Client: One tyrosine stands out on my target, a YkgJ family cysteine cluster protein from Chroococcus sp. FPU101: both CDR1 and CDR3 of my nanobody touch it.

The target sequence is MMETWQCAKQCGACCHLDPQERPDLEDYLSHDELEQYLGMVGNDGWCVNFDQLTRQCQIYDSRPRFCCVKPDTFEQMYQISPSEFNEFAIDCCRQQITGVYGENSPEMKRYNQVIKTTR

The starting nanobody is EVQLAESGGGLVEPGGSLRLSCAASGRDLSIFAMGWGRQAPGKQRELVATITIYGSTNYVDSVKGRFTISRDNAKNTVYLQMNSLKPEDTAVYYCNAKLLIIVLGPLDSWGQGTQVTVSS

Structure prediction before any mutation:
Amino acid sequence: MMETWQCAKQCGACCHLDPQERPDLEDYLSHDELEQYLGMVGNDGWCVNFDQLTRQCQIYDSRPRFCCVKPDTFEQMYQISPSEFNEFAIDCCRQQITGVYGENSPEMKRYNQVIKTTR
Amino acid sequence: EVQLAESGGGLVEPGGSLRLSCAASGRDLSIFAMGWGRQAPGKQRELVATITIYGSTNYVDSVKGRFTISRDNAKNTVYLQMNSLKPEDTAVYYCNAKLLIIVLGPLDSWGQGTQVTVSS
């Protein structure tokens, strides 16, 4: 099975920023990045820049680097080589979608459809 | 993926000392928060010592002052120095590596474990 990582439109899983799901967050971000992260967390745990009606990030093209699921960002932040990025990012996105929406959610089903190679 | 191999366990008398080592392969440990957990017979595994990517440490009360976690990123290795050992420290000790993908959540890896037995 051939799967290619892609961001599923209107998914929103990576915009669920609740610090309770990320113990020790301060150990992984610089002081400035931590301050930025915490300032983005809304009262319900969702990013204040995430429009929950349209399910779109209002600052998508200017996101902080810690919000970017991209080969160069993952190499810089997590030492994931470009050749490893595809499988690694898919696994991470599935984990987050499961935590936010559930394994059998419409969001998971849509994500799994989006990443499949069609021919 | 990170692979963790513990060593240094064994049989020791109460009051003795042991130094556990955790050698990592597959990935550079510098971006991982590291820890040591232990599992005594019939008990759930508990995390007893942790060290952040910046070197800050934390311990559960039952081992504080007796155990010291340290890391050597150049050798890709984490250590647990255990002093003043007690029979209740008897357990299989596991190395833990955690990487936080900030918006996508944590990834947890555990080693195979090394037996520590404290008895007269």
């Amino acid at each position: 099975m051939m799967e290619t990582w892609q961001c599923a439109k209107q998914c929103g899983a990576c915009c669920h920023l609740d610090p309770q799901e990320r113990p020790d967050l301060e150990d992984y971000l610089s002081h400035d990045e931590l301050e930025q992260y915490l300032g983005m967390v809304g009262n319900d745990g969702w990013c204040v820049n995430f429009d929950q009606l349209t399910r779109q990030c209002q600052i998508y093209d200017s996101r902080p680097r810690f919000c970017c699921v991209k080969p160069d960002t993952f190499e810089q932040m997590y030492q994931i080589s470009p050749s490893e990025f595809n499988e690694f990012a898919i696994d991470c996105c599935r984990q987050q979608i499961t935590g936010v929406y559930g394994e059998n959610s419409p969001e998971m089903k849509r994500y799994n459809q989006v990443i499949k190679t069609t021919r | 993926e990170v692979q963790l191999a513990e060593s240094g366990g064994g049989l020791v008398e109460p009051g003795g000392s042991l130094r556990l080592s955790c050698a990592a392969s597959g990935r550079d440990l510098s971006i991982f928060a590291m820890g040591w957990g232990r599992q005594a017979p019939g008990k759930q595994r508990e995390l007893v010592a942790t060290i952040t990517i910046y070197g800050s440490t934390n311990y559960v009360d039952s081992v504080k002052g007796r155990f010291t976690i340290s890391r050597d990123n150049a050798k890709n290795t984490v250590y647990l120095q255990m002093n003043s050992l007690k029979p209740e420290d008897t357990a299989v000790y596991y190395c833990n590596a955690k990487l936080l993908i900030i918006v996508l959540g944590p990834l947890d890896s555990w080693g195979q474990g090394t037996q520590v037995t404290v008895s007269s």

Consultant: That is the target's Tyr78, numbering sequentially along each chain, nanobody included. It lies in a mostly helical site where CDR3 makes most of the contacts. Every structure and outcome we discuss is computed, not measured.

Client: The first trial puts valine in place of Leu107 in the nanobody's CDR3.

Consultant: The modelled interface improves, making this the current lead. The shorter side chain still rests on the target's Phe88, and the binder's Glu1 gains a backbone hydrogen bond to target Glu84. Two packing contacts vanish elsewhere, so the reason for the gain is unclear.

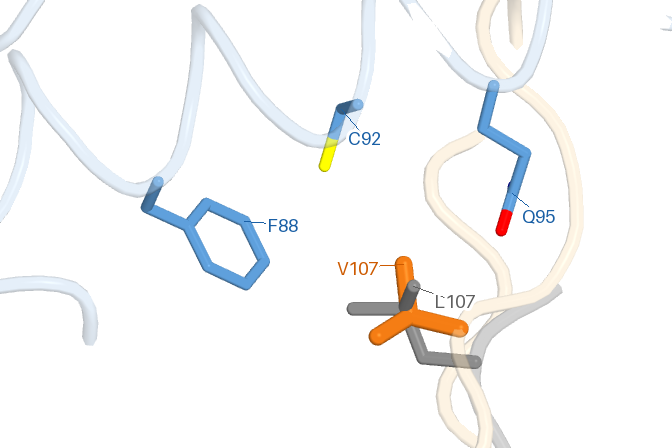
Valine in place of Leu107 near target Phe88, with the old side chain gray, the new one orange and target residues blue. The close-ups each come from a single predicted structure, whose polar contacts are dashed; some don't hold up in repeat predictions, and the text doesn't count them.

Client: On that lead, what about lysine in place of Arg27 in CDR1 and histidine in place of Tyr54 in CDR2?

Consultant: The pair scores above it and is carried forward. Lys27 keeps the salt bridge to target Glu84 and adds packing and a hydrogen bond to the backbone of target Gln79. His54 still lies against target Asp27, now hydrogen bonding too. Either addition could help.

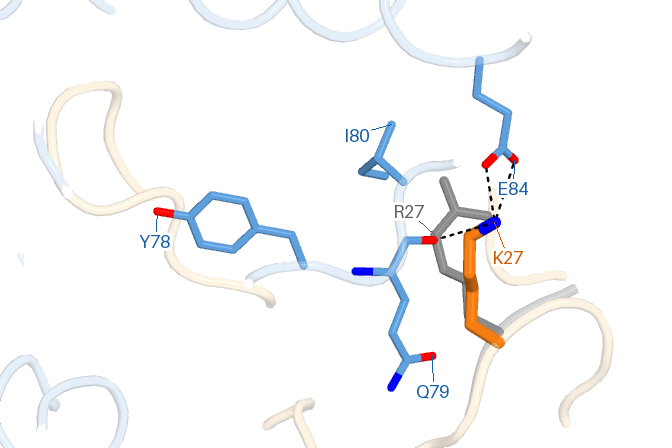
Lysine in place of Arg27, beside target Gln79 and Glu84.

Client: And glutamate in place of Leu100, with tyrosine in place of Val103, both in CDR3?

Consultant: These are predicted to impair binding severely, leaving no reliable pose. Leu100 lies against the target's Arg22, Leu25 and Tyr28, and Val103 against its Cys14 and Cys67. Charge at the former or bulk at the latter may be responsible.

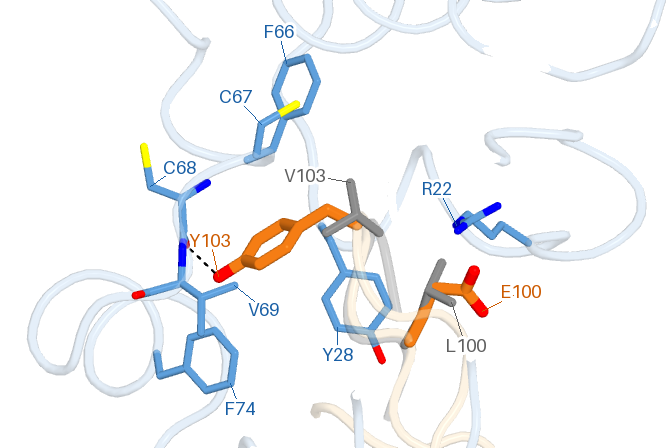
Glutamate in place of Leu100 and tyrosine in place of Val103, near target Arg22, Tyr28 and Cys67.

Client: Suppose we put threonine in place of Ile53 and aspartate in place of Gly105.

Consultant: The design scores far below the lead, and its placement is uncertain. Ile53 contacts target Tyr28, while Gly105 only grazes target Gln95 and Gln96. Glycine may permit a bend in CDR3 that other residues resist.

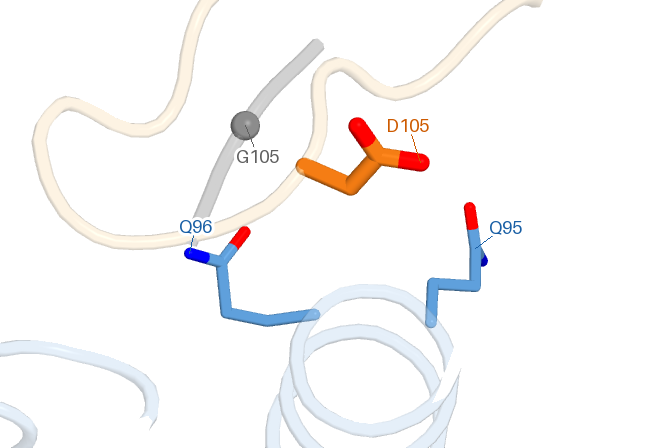
Aspartate in place of Gly105, near target Gln95 and Gln96.

Client: How does phenylalanine in place of Ile101 fare, with valine in place of Leu104?

Consultant: The modelled interface deteriorates sharply, with no dependable pose. Ile101 sits among the target's Phe74, Tyr78 and Phe88, while Leu104 reaches its Cys14, Cys92, Cys93 and Gln96. Both replacements are hydrophobic, so shape probably matters.

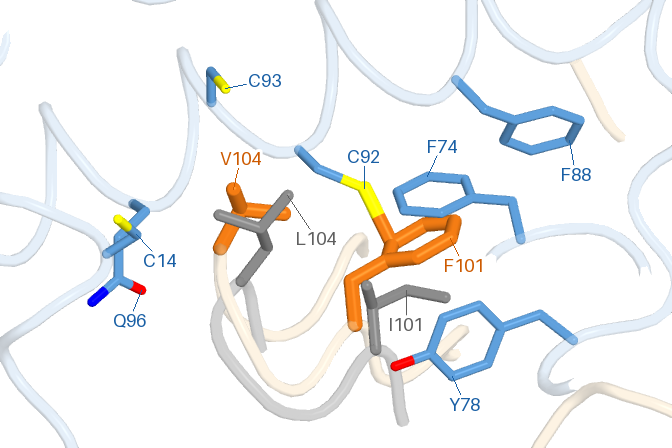
Phenylalanine in place of Ile101 and valine in place of Leu104, near target Phe74, Tyr78 and Cys92.

Client: Take methionine in place of Ile31, phenylalanine in place of Leu104, valine in place of Pro106 and leucine in place of Val107.

Consultant: Together they score below the lead. Phe104 additionally reaches target Val69 and Phe74, but the backbone hydrogen bonds from positions 104 and 106 to target Gln95 disappear, and Met31 loses target Tyr78. The extra packing apparently cannot compensate.

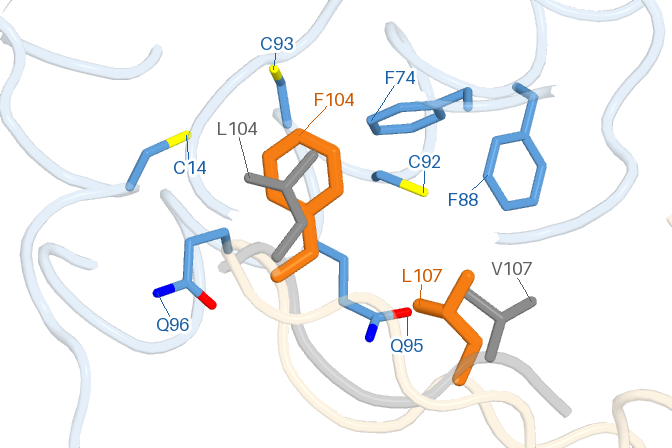
Phenylalanine in place of Leu104 and leucine in place of Val107, near target Phe74, Phe88 and Gln95.

Client: What of valine in place of Ile53, lysine in place of His54, glutamate in place of Lys98 and valine in place of Ile102?

Consultant: This set is predicted to improve binding, and all four enter the current lead. Val102 gives up packing on target Tyr78 but keeps backbone hydrogen bonds to it and Arg22, still nestling against the target's Leu25, Leu29, Tyr37 and Phe66. Val53 and Lys54 lie on target Asp27, though histidine's hydrogen bond is gone. Position 98 loses its backbone bond to target Tyr28, while the binder's Ile31 gains one. No single mutation can take the credit.

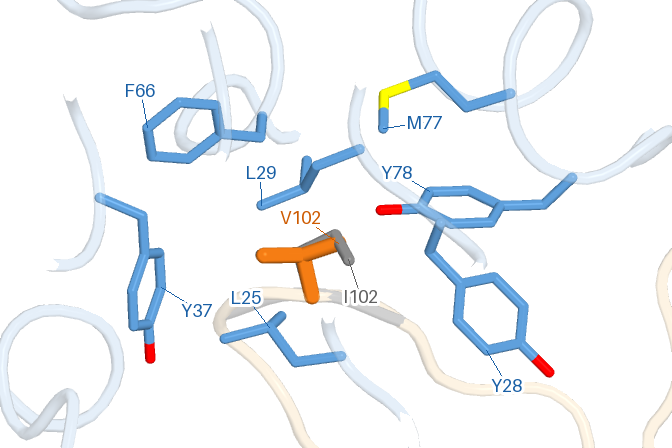
Valine in place of Ile102, among target Leu25, Leu29, Tyr37 and Phe66.

Client: From there, consider lysine in place of Val102 and leucine in place of Val107.

Consultant: The result falls far below the lead, without a credible pose. Leu107 meets target Phe88 in the starting design, so the likelier cause is lysine's charge in the hydrophobic pocket that holds Val102.

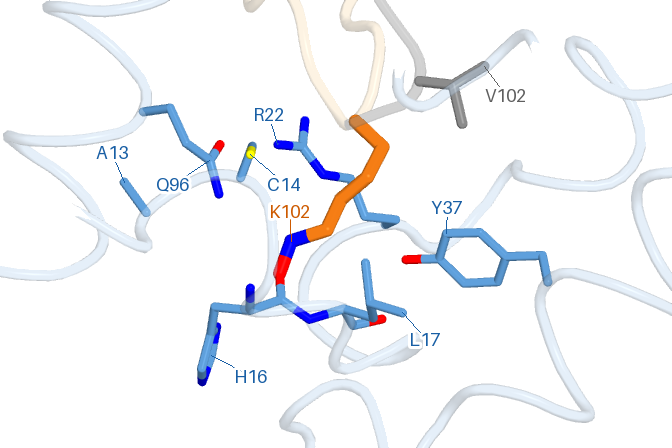
Lysine in place of Val102, near target Leu17, Arg22 and Tyr37.

Client: And asparagine in place of the binder's Asp28, plus tyrosine in place of Gly105?

Consultant: A large deterioration of the modelled interface follows. Asn28 preserves the backbone bond to target Gln79. Tyr105 packs against target Gln95 and Gln96 and bonds to the latter, but its neighbours Leu104 and Pro106 lose their bonds to Gln95, suggesting that the ring displaces the loop.

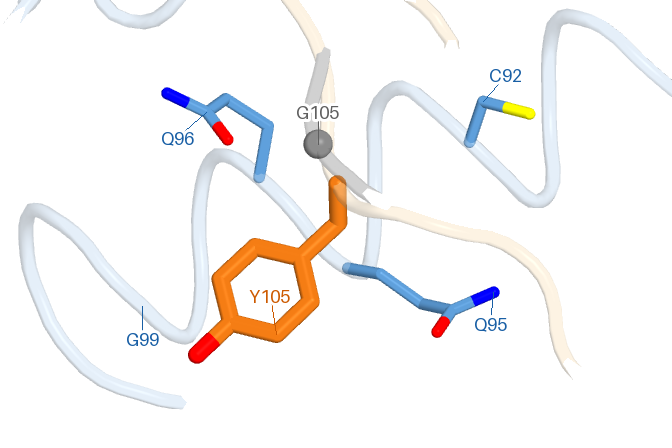
Tyrosine in place of Gly105, beside target Gln95 and Gln96.

Client: What happens with arginine in place of Lys54 and glycine in place of Leu104?

Consultant: Predicted binding is impaired. Arg54 gains a salt bridge to target Asp27 and a hydrogen bond to the backbone of target Glu26. Gly104 keeps its backbone bond to target Gln95 but loses all of leucine's packing, which plausibly outweighs those gains.

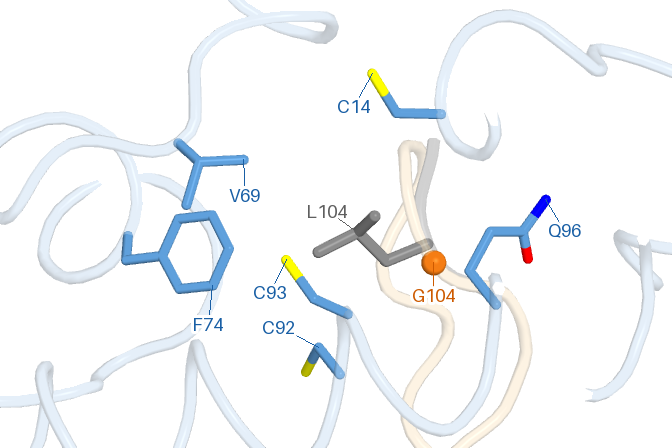
Glycine in place of Leu104, near target Cys14, Cys92 and Cys93.

Client: How about glutamine in place of Leu100, alone?

Consultant: It scores below the lead. Glutamine still touches target Arg22 and Tyr28 and hydrogen bonds to the backbone of target Pro23, but loses target Leu25. That hydrophobic contact seems worth more than the new bond.

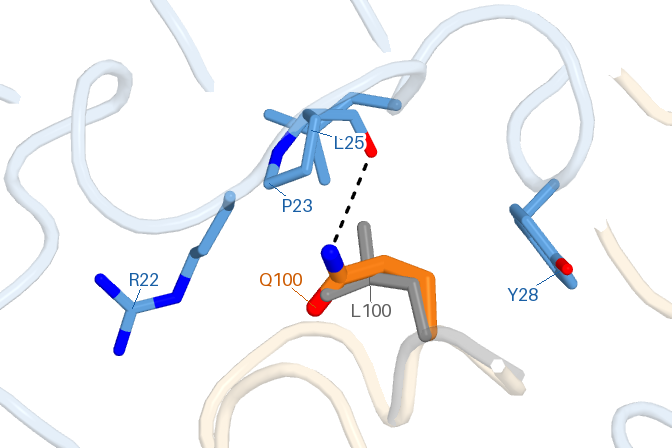
Glutamine in place of Leu100, near target Arg22, Pro23, Leu25 and Tyr28.

Client: Now histidine in place of Ile31 and phenylalanine in place of Leu99.

Consultant: The modelled interface deteriorates greatly. Both positions leave target Tyr78: His31 moves to the target's Ile80, Glu84 and Phe88, and Phe99 to its Phe88 and Cys92. The binder's Lys27 trades target Glu84 for Glu87 and Asp91, so the nanobody appears to shift across the surface.

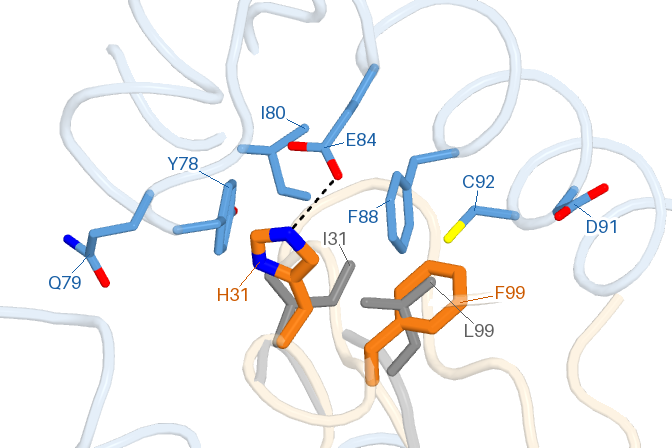
Histidine in place of Ile31 and phenylalanine in place of Leu99, near target Tyr78 and Phe88, with the old binder overlaid on the new pose.

Client: What does glutamate in place of Leu104 do by itself?

Consultant: It is predicted to impair binding. Glutamate retains the three target cysteines and the backbone bond to target Gln95, but loses target Gln96, while the binder's Val103 loses target Phe66. A carboxylate probably suits this largely nonpolar recess poorly.

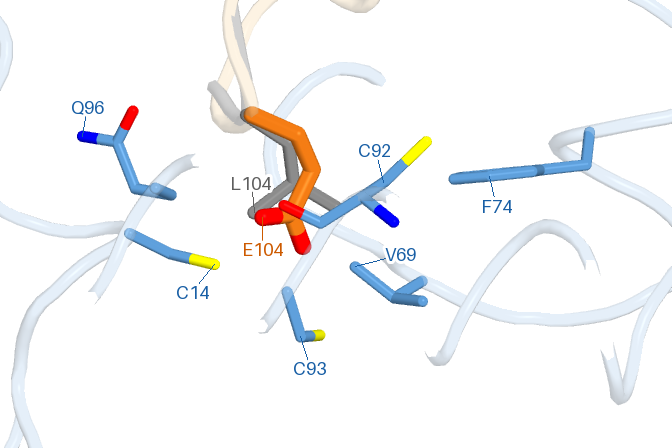
Glutamate in place of Leu104, near target Cys14, Cys92, Cys93 and Gln96.

Client: Try leucine in place of each of Thr52, Val53 and Gly105, with threonine in place of Val107.

Consultant: That scores far below the lead, with no trustworthy pose. Thr52 and Val53 normally meet target Asp24 and Asp27, and Val107 meets target Phe88. Losing the glycine is again a suspect, but the four effects cannot be separated.

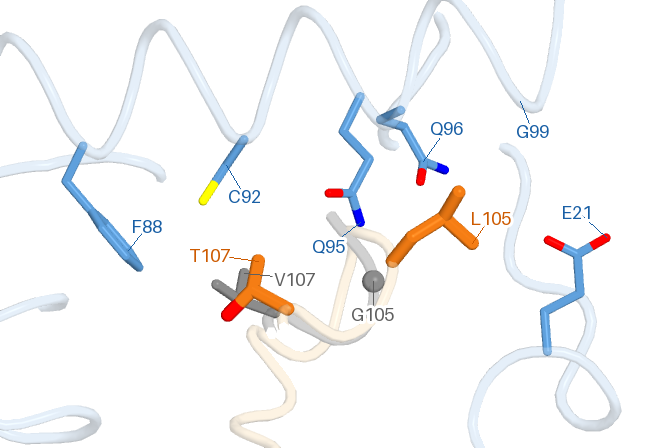
Leucine in place of Gly105 and threonine in place of Val107, near target Phe88, Gln95 and Gln96.

Client: What about isoleucine in place of Phe32, glutamate in place of Lys54, methionine in place of Ile101 and arginine in place of Leu104?

Consultant: Predicted binding is heavily impaired, and the pose is unresolved. Phe32 merely brushes target Tyr28. More plausibly, Glu54 repels target Asp27, Arg104 fits badly among the target's cysteines, or Met101 disturbs the aromatic packing.

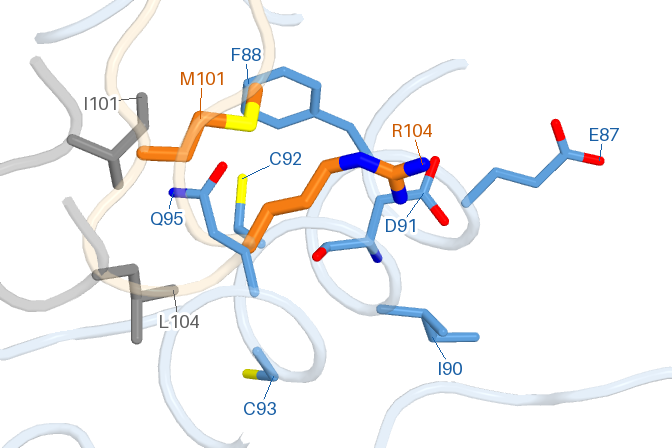
Methionine in place of Ile101 and arginine in place of Leu104, overlaid on the earlier pose near target Phe88, Cys92 and Cys93.

Client: And tyrosine in place of both Lys27 and Phe32, tryptophan in place of Ala33 and asparagine in place of Lys54?

Consultant: The modelled interface deteriorates markedly. Tyr27 makes a hydrogen bond to target Glu84 instead of a salt bridge, and Asn54 scarcely reaches target Asp27. Tyr32 changes little, while Trp33 gains the target's Asp24, Asp27 and Tyr28. Removing two positive charges facing acidic residues may explain the decline.

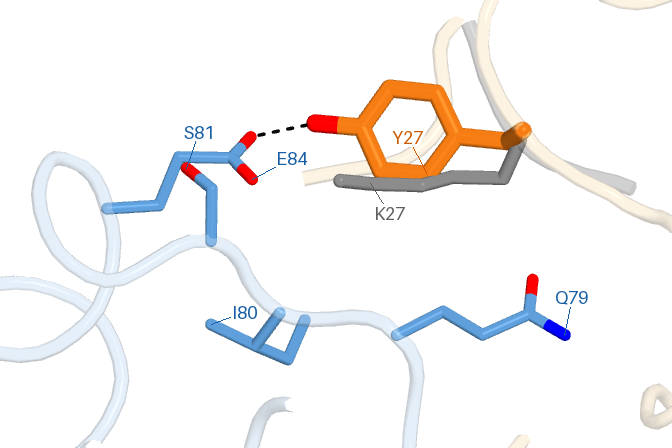
Tyrosine in place of Lys27, near target Gln79 and Glu84.

Client: Consider leucine in place of Phe32, isoleucine in place of Val53, and tyrosine in place of both Leu99 and Gly105.

Consultant: The variant scores well below the lead, a large drop that leaves its pose in doubt. Ile53 is the starting residue, so suspicion falls more on the rings replacing Leu99, which rests on target Tyr78, and the compact Gly105.

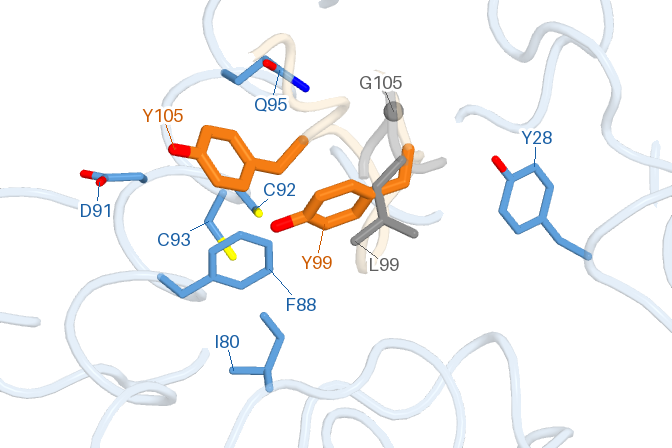
Tyrosine in place of Leu99 and Gly105, overlaid on the earlier pose near target Phe88 and Gln95.

Client: How do leucine in place of Val53 and valine in place of Leu100 compare?

Consultant: They score below the lead. Leu53 adds contact with target Tyr28, but the binder's Ile31 loses its bond there. Val100, like glutamine, misses target Leu25, suggesting that leucine's reach matters alongside its hydrophobicity.

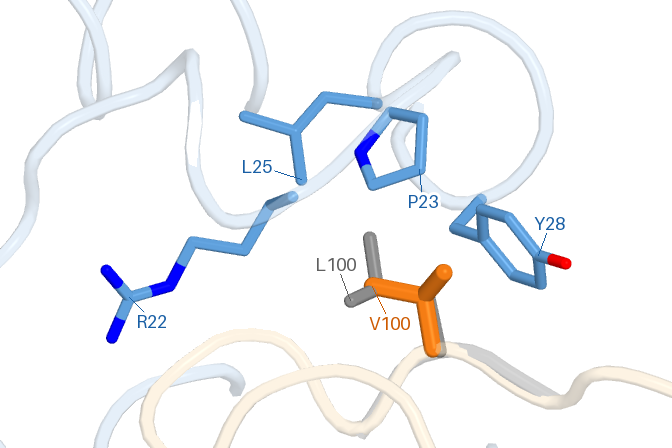
Valine in place of Leu100, near target Arg22, Leu25 and Tyr28.

Client: And glycine in place of Val102?

Consultant: That single mutation is predicted to impair binding drastically, and no convincing pose remains. Glycine presumably empties the pocket lined by the target's Leu25, Leu29, Tyr37 and Phe66, and may loosen the loop.

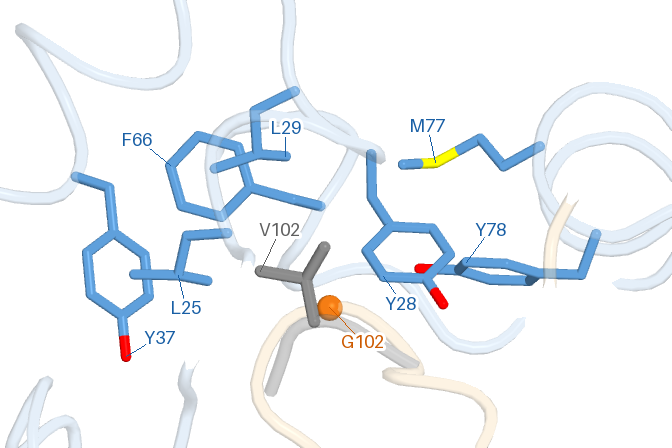
Glycine in place of Val102, near target Leu25, Leu29, Tyr37 and Phe66.

Client: Which design comes out best overall?

Consultant: The lead from the seventh trial, carrying Lys27, Val53, Lys54, Glu98, Val102 and Val107. It scores far above the start, with a confidently predicted interface.

Its sequence is EVQLAESGGGLVEPGGSLRLSCAASGKDLSIFAMGWGRQAPGKQRELVATITVKGSTNYVDSVKGRFTISRDNAKNTVYLQMNSLKPEDTAVYYCNAELLIVVLGPVDSWGQGTQVTVSS

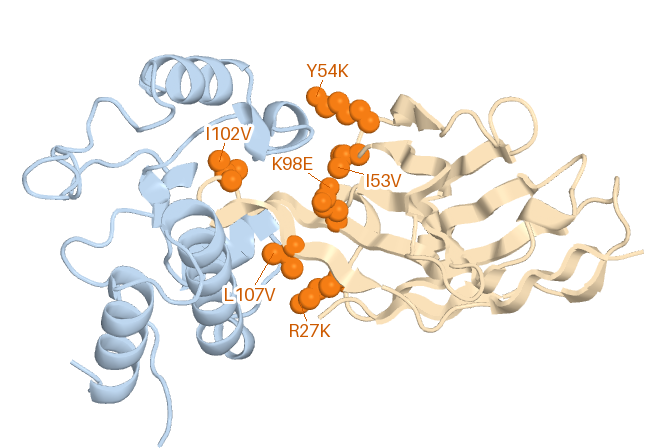
The final complex, with the target pale blue, the binder pale orange and side chains that differ from the start as orange spheres.

Client: So what does this target want from a binder?

Consultant: The predictions favor an aliphatic CDR3: Leu100 reaching target Leu25, Ile101 among the target's aromatic rings, Val102 filling the pocket by target Tyr37, and Val103 and Leu104 against the target's cysteines. Backbone hydrogen bonds to the target's Arg22, Tyr78 and Gln95 accompany that packing. At the edges, they favor Ile31 and Leu99 on target Tyr78, Val107 on target Phe88, and lysines at binder positions 27 and 54 facing target Glu84 and Asp27.

They disfavor stripping the side chain from position 102 and putting polar or charged groups at 100 or 104. Larger rings within CDR3 and replacements for Gly105 also look best avoided, although those appear only in combination with other mutations.